Target, a DUF4440 domain-containing protein: MPEAERDAVEAAIEGELRLLDPEVRASADLLGAQLHPEFIEFGSSGGRFDRTDVIVALTEEGARPAPPITASRMTGVRLAPDVVHLTFDTDNNGRLAHRSSLWRRTEDGWLLYFHQATPFTAPPASSLTRHG

Starting nanobody: EVQLVESGGGVVQPGGSLRLSCAASGSIFSKYSVAWYRQAPGKQRELVALISSAGSIQSADSVKGRFTISRVNAKDTVYLQMNSLRPEDTALYYCYMNLDLSGAFLSYWGQGTLVTVSS

Folding the sequences together gives this model.
């Protein structure tokens, strides 16, 4: 009984972090296993992507060496027994975005149902650290 | 592997016209934002014109009214129509496309096509 009520927020966070793993992102099977059949993403460049679009785009990039995508400020809220909302920031080689994800509980586990990114620029000079 | 191949560069007299083409390989071209950049010798690479996946267009002030970007998604191709060319437009012109998806930023550059406007 204790783990029958496993923290849904922890499960969604684990899934989100798997989606940032280069090995997962390069595999159509592993990536597809994390995505809800009705998945939709609004990308930071203004595009609208379904599950097939995401799998094709990410696997066409391949596992090419690139600076890792880092996540920060990860926060989760359980909005319903079967819905978790995550918000977080990413840094991809200096490209910053605020991100929002909805994860849904299904018979196959927690799957990413919706994702949206909003790009932003670093705060002005007051946040820069000079190294001497 | 995704590749961008530019064509249509060449030598032209001032006041002349050229049309640059950029052919993309790979899938889902229609989902990308696509742009032309240029770099003259000794200068920084600068944006010339951009067309978003939704069809919104931005152009540098220096080329407005003279250059027109367009895309034909059915052909996986973007164009730059260059009219009223000036010696200052001499540069290597690069095709660029990008999208941000699922925490990744996907971006690709072509190798460039040379435009020379000689008097």
């Amino acid at each position: 009984m204790p783990e029958a009520e496993r923290d849904a927020v922890e499960a969604a966070i684990e899934g989100e972090l798997r989606l940032l793993d280069p090995e997962v992102r390069a595999s159509a099977d592993l990536l597809g296993a994390q995505l809800h059949p009705e998945f939709i993403e609004f990308g930071s460049s203004g595009g609208r992507f379904d599950r097939t679009d995401v799998i094709v785009a990410l696997t066409e990039e391949g596992a090419r060496p690139a600076p890792p995508i880092t996540a920060s400020r990860m926060t989760g809220v359980r909005l319903a027994p079967d819905v978790v909302h995550l918000t977080f920031d990413t840094d991809n080689n200096g490209r910053l975005a605020h991100r929002s994800s909805l994860w849904r509980r299904t018979e196959d586990g927690w799957l990413l149902y919706f994702h949206q990114a909003t790009p932003f620029t670093a705060p002005p000079a007051s946040s820069l650290t000079r190294h001497g | 592997e995704v590749q961008l191949v530019e064509s249509g560069g060449g030598v032209v007299q001032p006041g002349g016209s050229l049309r640059l083409s950029c052919a993309a390989s790979g899938s889902i071209f229609s989902k990308y934002s696509v742009a032309w950049y240029r770099q003259a010798p000794g200068k920084q690479r600068e944006l010339v014109a951009l067309i978003s996946s939704a069809g919104s267009i931005q152009s540098a002030d220096s080329v407005k009214g003279r250059f027109t970007i367009s895309r034909v998604n059915a052909k996986d191709t973007v164009y730059l129509q260059m009219n009223s060319l000036r010696p200052e437009d001499t540069a290597l012109y690069y095709c660029y496309m990008n999208l941000d998806l699922s925490g990744a930023f996907l971006s690709y550059w072509g190798q460039g096509t040379l435009v020379t406007v000689s008097s």

The site spanned a target helix carrying D53, V54, V56, A57 and L58, the loop after it, and strand residues including E41 and F49, with R25 and S44 also in reach. The nanobody met this mix of charged, polar and hydrophobic groups mainly through CDR1 and CDR3. Numbering is sequential along each chain and follows no antibody scheme.

All structures and changes in binding described here were computed, not measured. Each mutant was made from and compared with the working design, the best one up to that point.

## Mutant 1: K31V

In CDR1, K31 formed a salt bridge with target D53, hydrogen-bonded to the backbone of R48 and lay against F49. Replacing it with valine was predicted to impair binding. The mutant could not be placed reliably on the target, plausibly because a short, uncharged side chain could supply neither polar link.

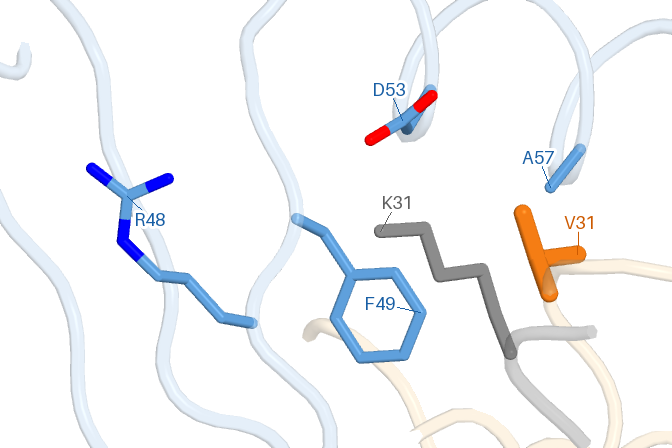
K31V near target R48, F49 and D53, with the old side chain gray, the new one orange and target residues blue. Throughout, dashed lines are the polar contacts of just the one model drawn; the text counts only contacts that most of the models share.

## Mutant 2: D100E

D100 in CDR3 touched and hydrogen-bonded to target S44 and formed a salt bridge with target R99. With glutamate there, computed binding went up, and D100E entered the working design. E100 kept the hydrogen bond but lost the salt bridge, so its contacts did not readily explain the gain.

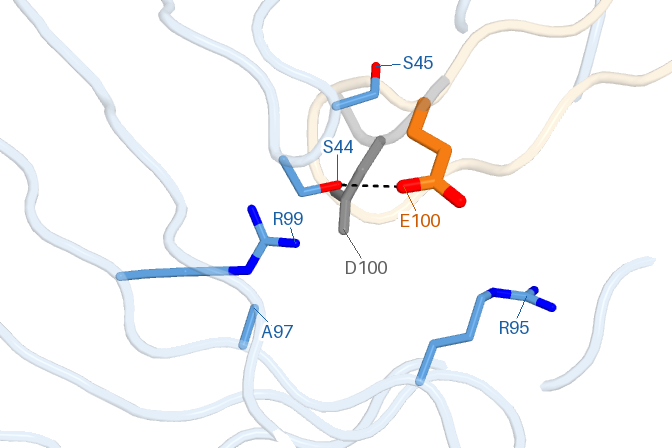
D100E beside target S44, S45, R95 and R99.

## Mutant 3: L101W

The binder's L101 nestled against target E41, F49 and V54. Its tryptophan mutant underperformed badly in silico and had no dependable binding pose. The bulky indole may have been too large for the space that leucine occupied.

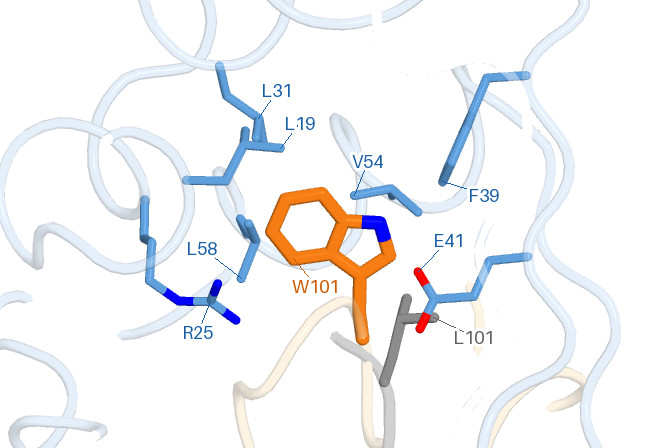
L101W among target R25, F39, E41, V54 and L58.

## Mutant 4: I28L

I28 in CDR1 rested on V56 and A57 of the target helix. Changing it to leucine left computed binding about level, and the working design kept isoleucine. L28 held both contacts and reached target D53, while binder K31 lost its packing on D53 and binder E100 gained a backbone hydrogen bond to target S45. The helix surface seemed to accept either hydrophobic isomer.

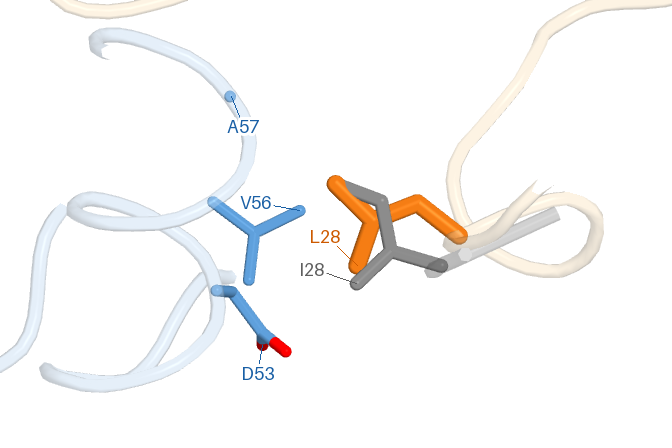
I28L against target D53, V56 and A57.

## Mutant 5: L106D

Aspartate replaced L106 of CDR3, which lay against target A57 and E61. Computed binding fell sharply, and no convincing pose emerged. A likely reason was that the replacement removed hydrophobic surface while bringing a negative charge toward the target's acidic E60 and E61.

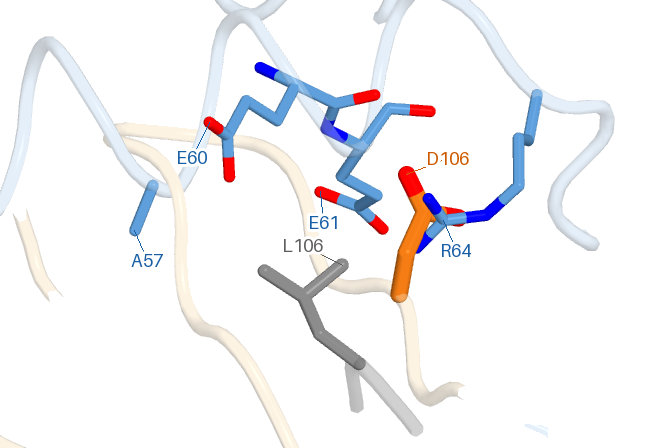
L106D laid onto the earlier design's pose, near target A57, E60, E61 and R64.

## Mutant 6: G103A

G103 in CDR3 made a backbone hydrogen bond to target N92. Alanine in its place was predicted to impair binding severely, leaving no trustworthy model of the complex. Glycine takes little room and allows backbone angles that other residues resist, and the loop may have needed either property.

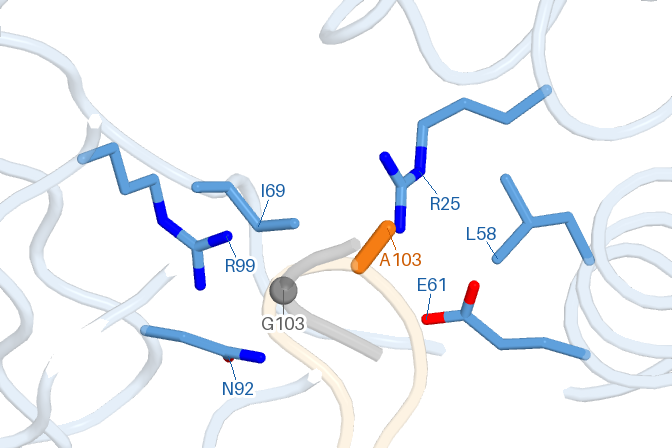
G103A superimposed on the earlier design's pose, with target R25, I69, N92 and R99.

## Mutant 7: Y32H

Y32 in CDR1 only grazed target E60. The histidine mutant underperformed in silico by a wide margin, and its position on the target was uncertain. So slight a contact did not explain the loss, although tyrosine might have supported the shape of the binder's own loops.

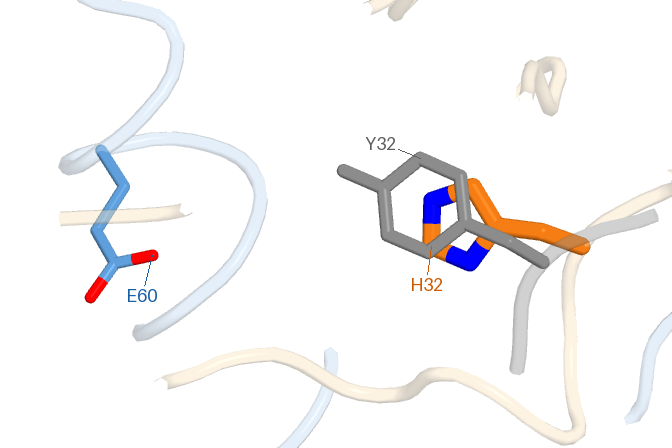
Y32H next to target E60.

## Mutant 8: G103P

Proline was substituted for binder G103, the backbone hydrogen-bond partner of target N92. Computed binding dropped steeply, and, as with alanine, no reliable pose was found. Proline adds bulk, restricts the backbone and lacks an amide hydrogen. Together, the two mutants suggested a need for glycine's small size or flexibility.

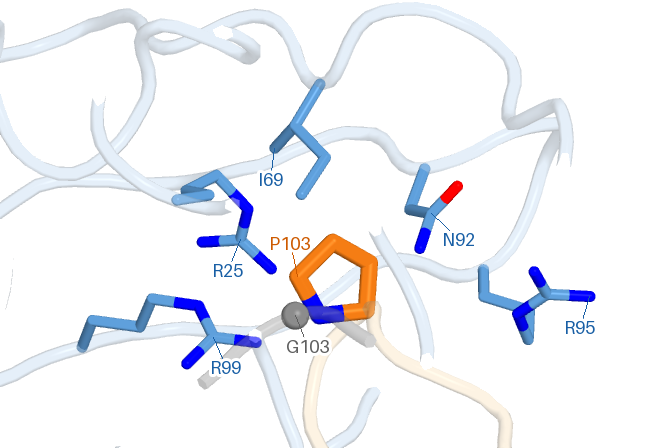
G103P laid onto the earlier design's pose, near target R25, I69, N92 and R95.

## Mutant 9: S102R

S102 in CDR3 made backbone hydrogen bonds to target R25 and E41, formed another hydrogen bond to E41 and touched L58. Arginine here was predicted to improve binding, so S102R joined D100E in the working design.

R102 formed salt bridges with target E16 and E41, kept the backbone bond to R25 and lay against E41, L58 and H115. Binder L106 also gained contact with target E60. Reaching two acidic groups with one long, positive side chain probably outweighed the cost of approaching the like charge of target R25.

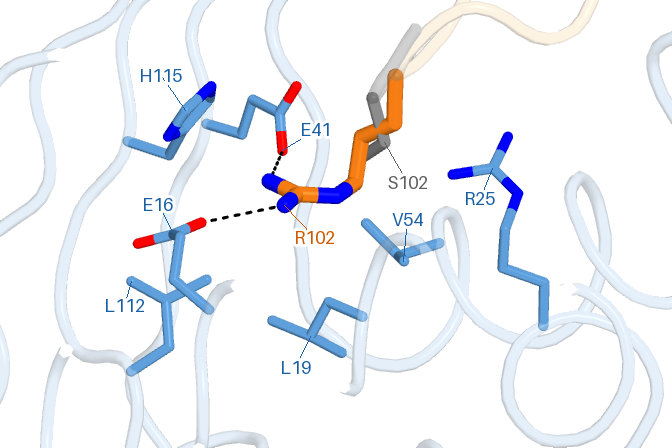
S102R among target E16, R25, E41 and H115.

## Mutant 10: L106Q

Binder L106, now resting on target A57, E60 and A63, was changed to glutamine. The mutant greatly underperformed the working design in silico. Q106 contacted only target E61, though binder L101 gained contact with target L58, and binder R102 touched target L19 and hydrogen-bonded to H115. Because glutamine is neutral, the result suggested that losing leucine's hydrophobic fit was costly even without aspartate's charge.

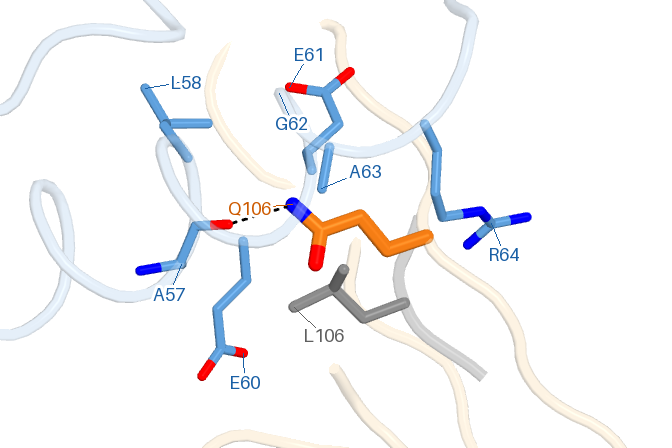
L106Q beside target A57, E60, E61 and A63.

## Mutant 11: R102T

Threonine replaced binder R102, which paired with target E16 and E41 and also contacted R25, L58 and H115. Computed binding went far down. T102 was left with packing and a backbone hydrogen bond to target E41 alone.

The pose shifted too. Binder S27 gained hydrogen bonds to target E60, but binder I28, K31 and L106 each lost a packing contact, and binder E100 came near the like charge of target E41. Arginine thus appeared to help hold the wider interface in place.

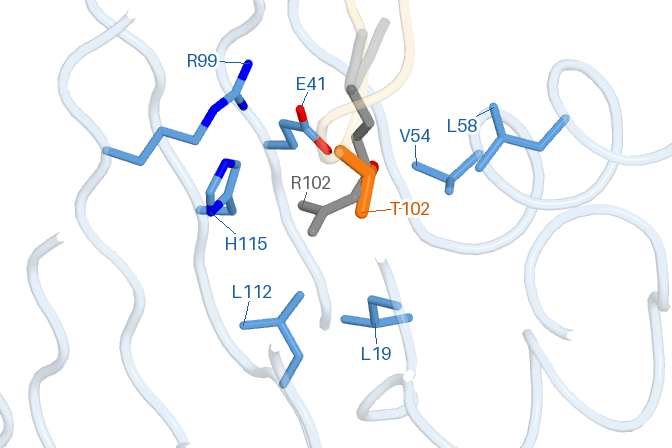
R102T with target L19, E41, L58 and H115.

## Mutant 12: E100D

Binder E100 by now hydrogen-bonded to both S44 and S45 of the target. Restoring aspartate was predicted to impair binding, and glutamate stayed. D100 bonded only to S44, while binder R102 gained a hydrogen bond to target H115. Glutamate had been favored with either serine or arginine at binder position 102, perhaps because its extra methylene gave better reach toward this target loop.

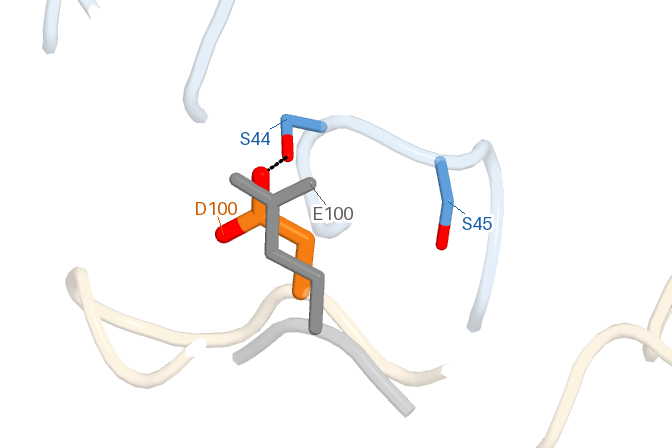
E100D beside target S44 and S45.

## Mutant 13: L106G

This replacement removed the binder side chain that lay on target A57, E60 and A63. A large drop in computed binding followed. G106 merely brushed target E61. New hydrogen bonds from binder Y32 and Y108 to target E61, and from binder R102 to target H115, apparently could not make up for the missing leucine.

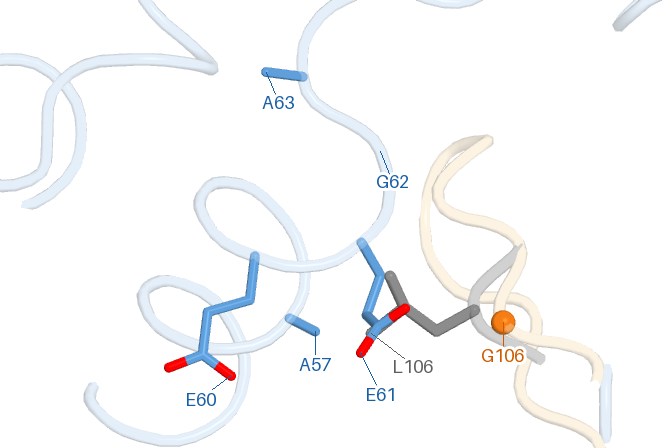
L106G near target A57, E60, E61 and A63.

## Mutant 14: L101F

Binder L101, seated against target E41, F49 and V54, became phenylalanine. The replacement was predicted to impair binding greatly. F101 kept those contacts and added target A57 and L58, but its neighbors changed partners. Binder E100 traded its hydrogen bond to target S44 for a salt bridge with R95, and binder R102 lost its salt bridge to target E16 while gaining a hydrogen bond to H115. Like tryptophan, the larger ring may have crowded the site and disturbed the loop.

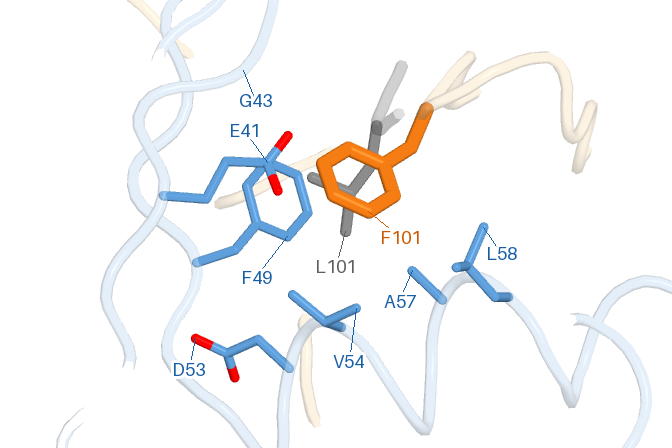
L101F among target E41, F49, V54, A57 and L58.

## Mutant 15: L106V

Valine took the place of binder L106, which contacted target A57, E60 and A63. This mutant underperformed in silico, though less severely than the others at this position. V106 touched only target E61, and binder L99 lost contact with target F49. Hydrophobic character seemed to help, but valine probably lacked leucine's reach.

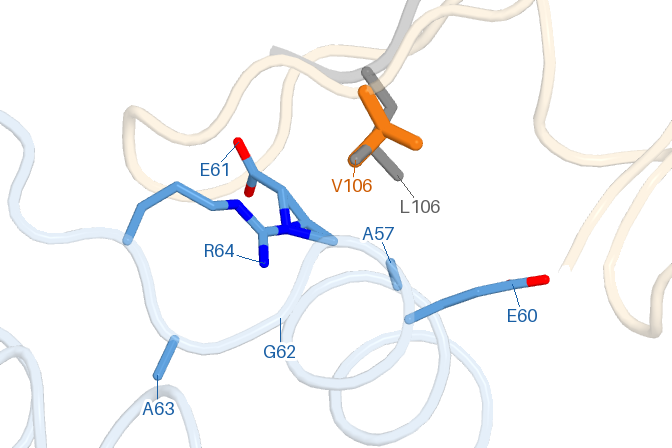
L106V beside target A57, E60, E61 and A63.

## The resulting design

The best design overall carried D100E/S102R: EVQLVESGGGVVQPGGSLRLSCAASGSIFSKYSVAWYRQAPGKQRELVALISSAGSIQSADSVKGRFTISRVNAKDTVYLQMNSLRPEDTALYYCYMNLELRGAFLSYWGQGTLVTVSS

It far outperformed the starting nanobody in silico, and its interface was predicted with moderate confidence.

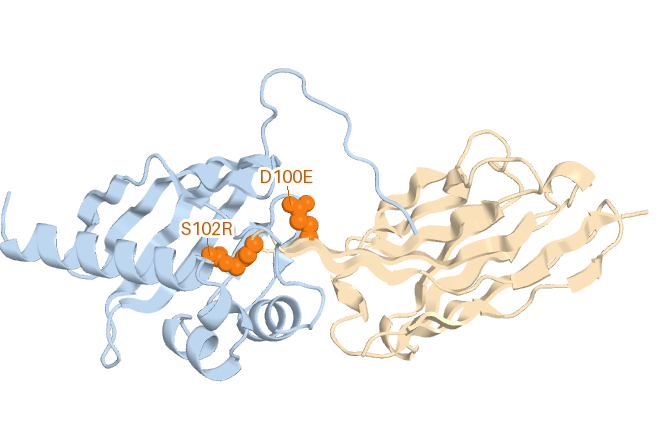
The whole final complex, with the target pale blue, the binder pale orange and the D100E/S102R side chains as orange spheres.

## What this target wants from a binder

The predictions favored a CDR3 that combined long charged side chains with closely fitted aliphatic ones. On the polar side, they preferred glutamate at binder position 100 for target S44 and S45, and arginine at 102 for target E16 and E41. For packing, they preferred leucine at 101 against target F49 and V54, and leucine at 106 against target A57, E60 and A63, with glycine retained at 103. In CDR1, they favored keeping K31 opposite target D53 and tyrosine at 32, while either isoleucine or leucine served at 28. Binder L99, A104 and F105 also made contacts but were never varied.

The predictions argued against aromatic bulk at binder position 101, alanine or proline at 103, and polar or smaller residues at 106. They also disfavored valine at 31, histidine at 32 and the shorter residues tried at 100 and 102. Extra contacts alone did not raise computed binding, which seemed to depend more on side chains that reached their partners without displacing their neighbors.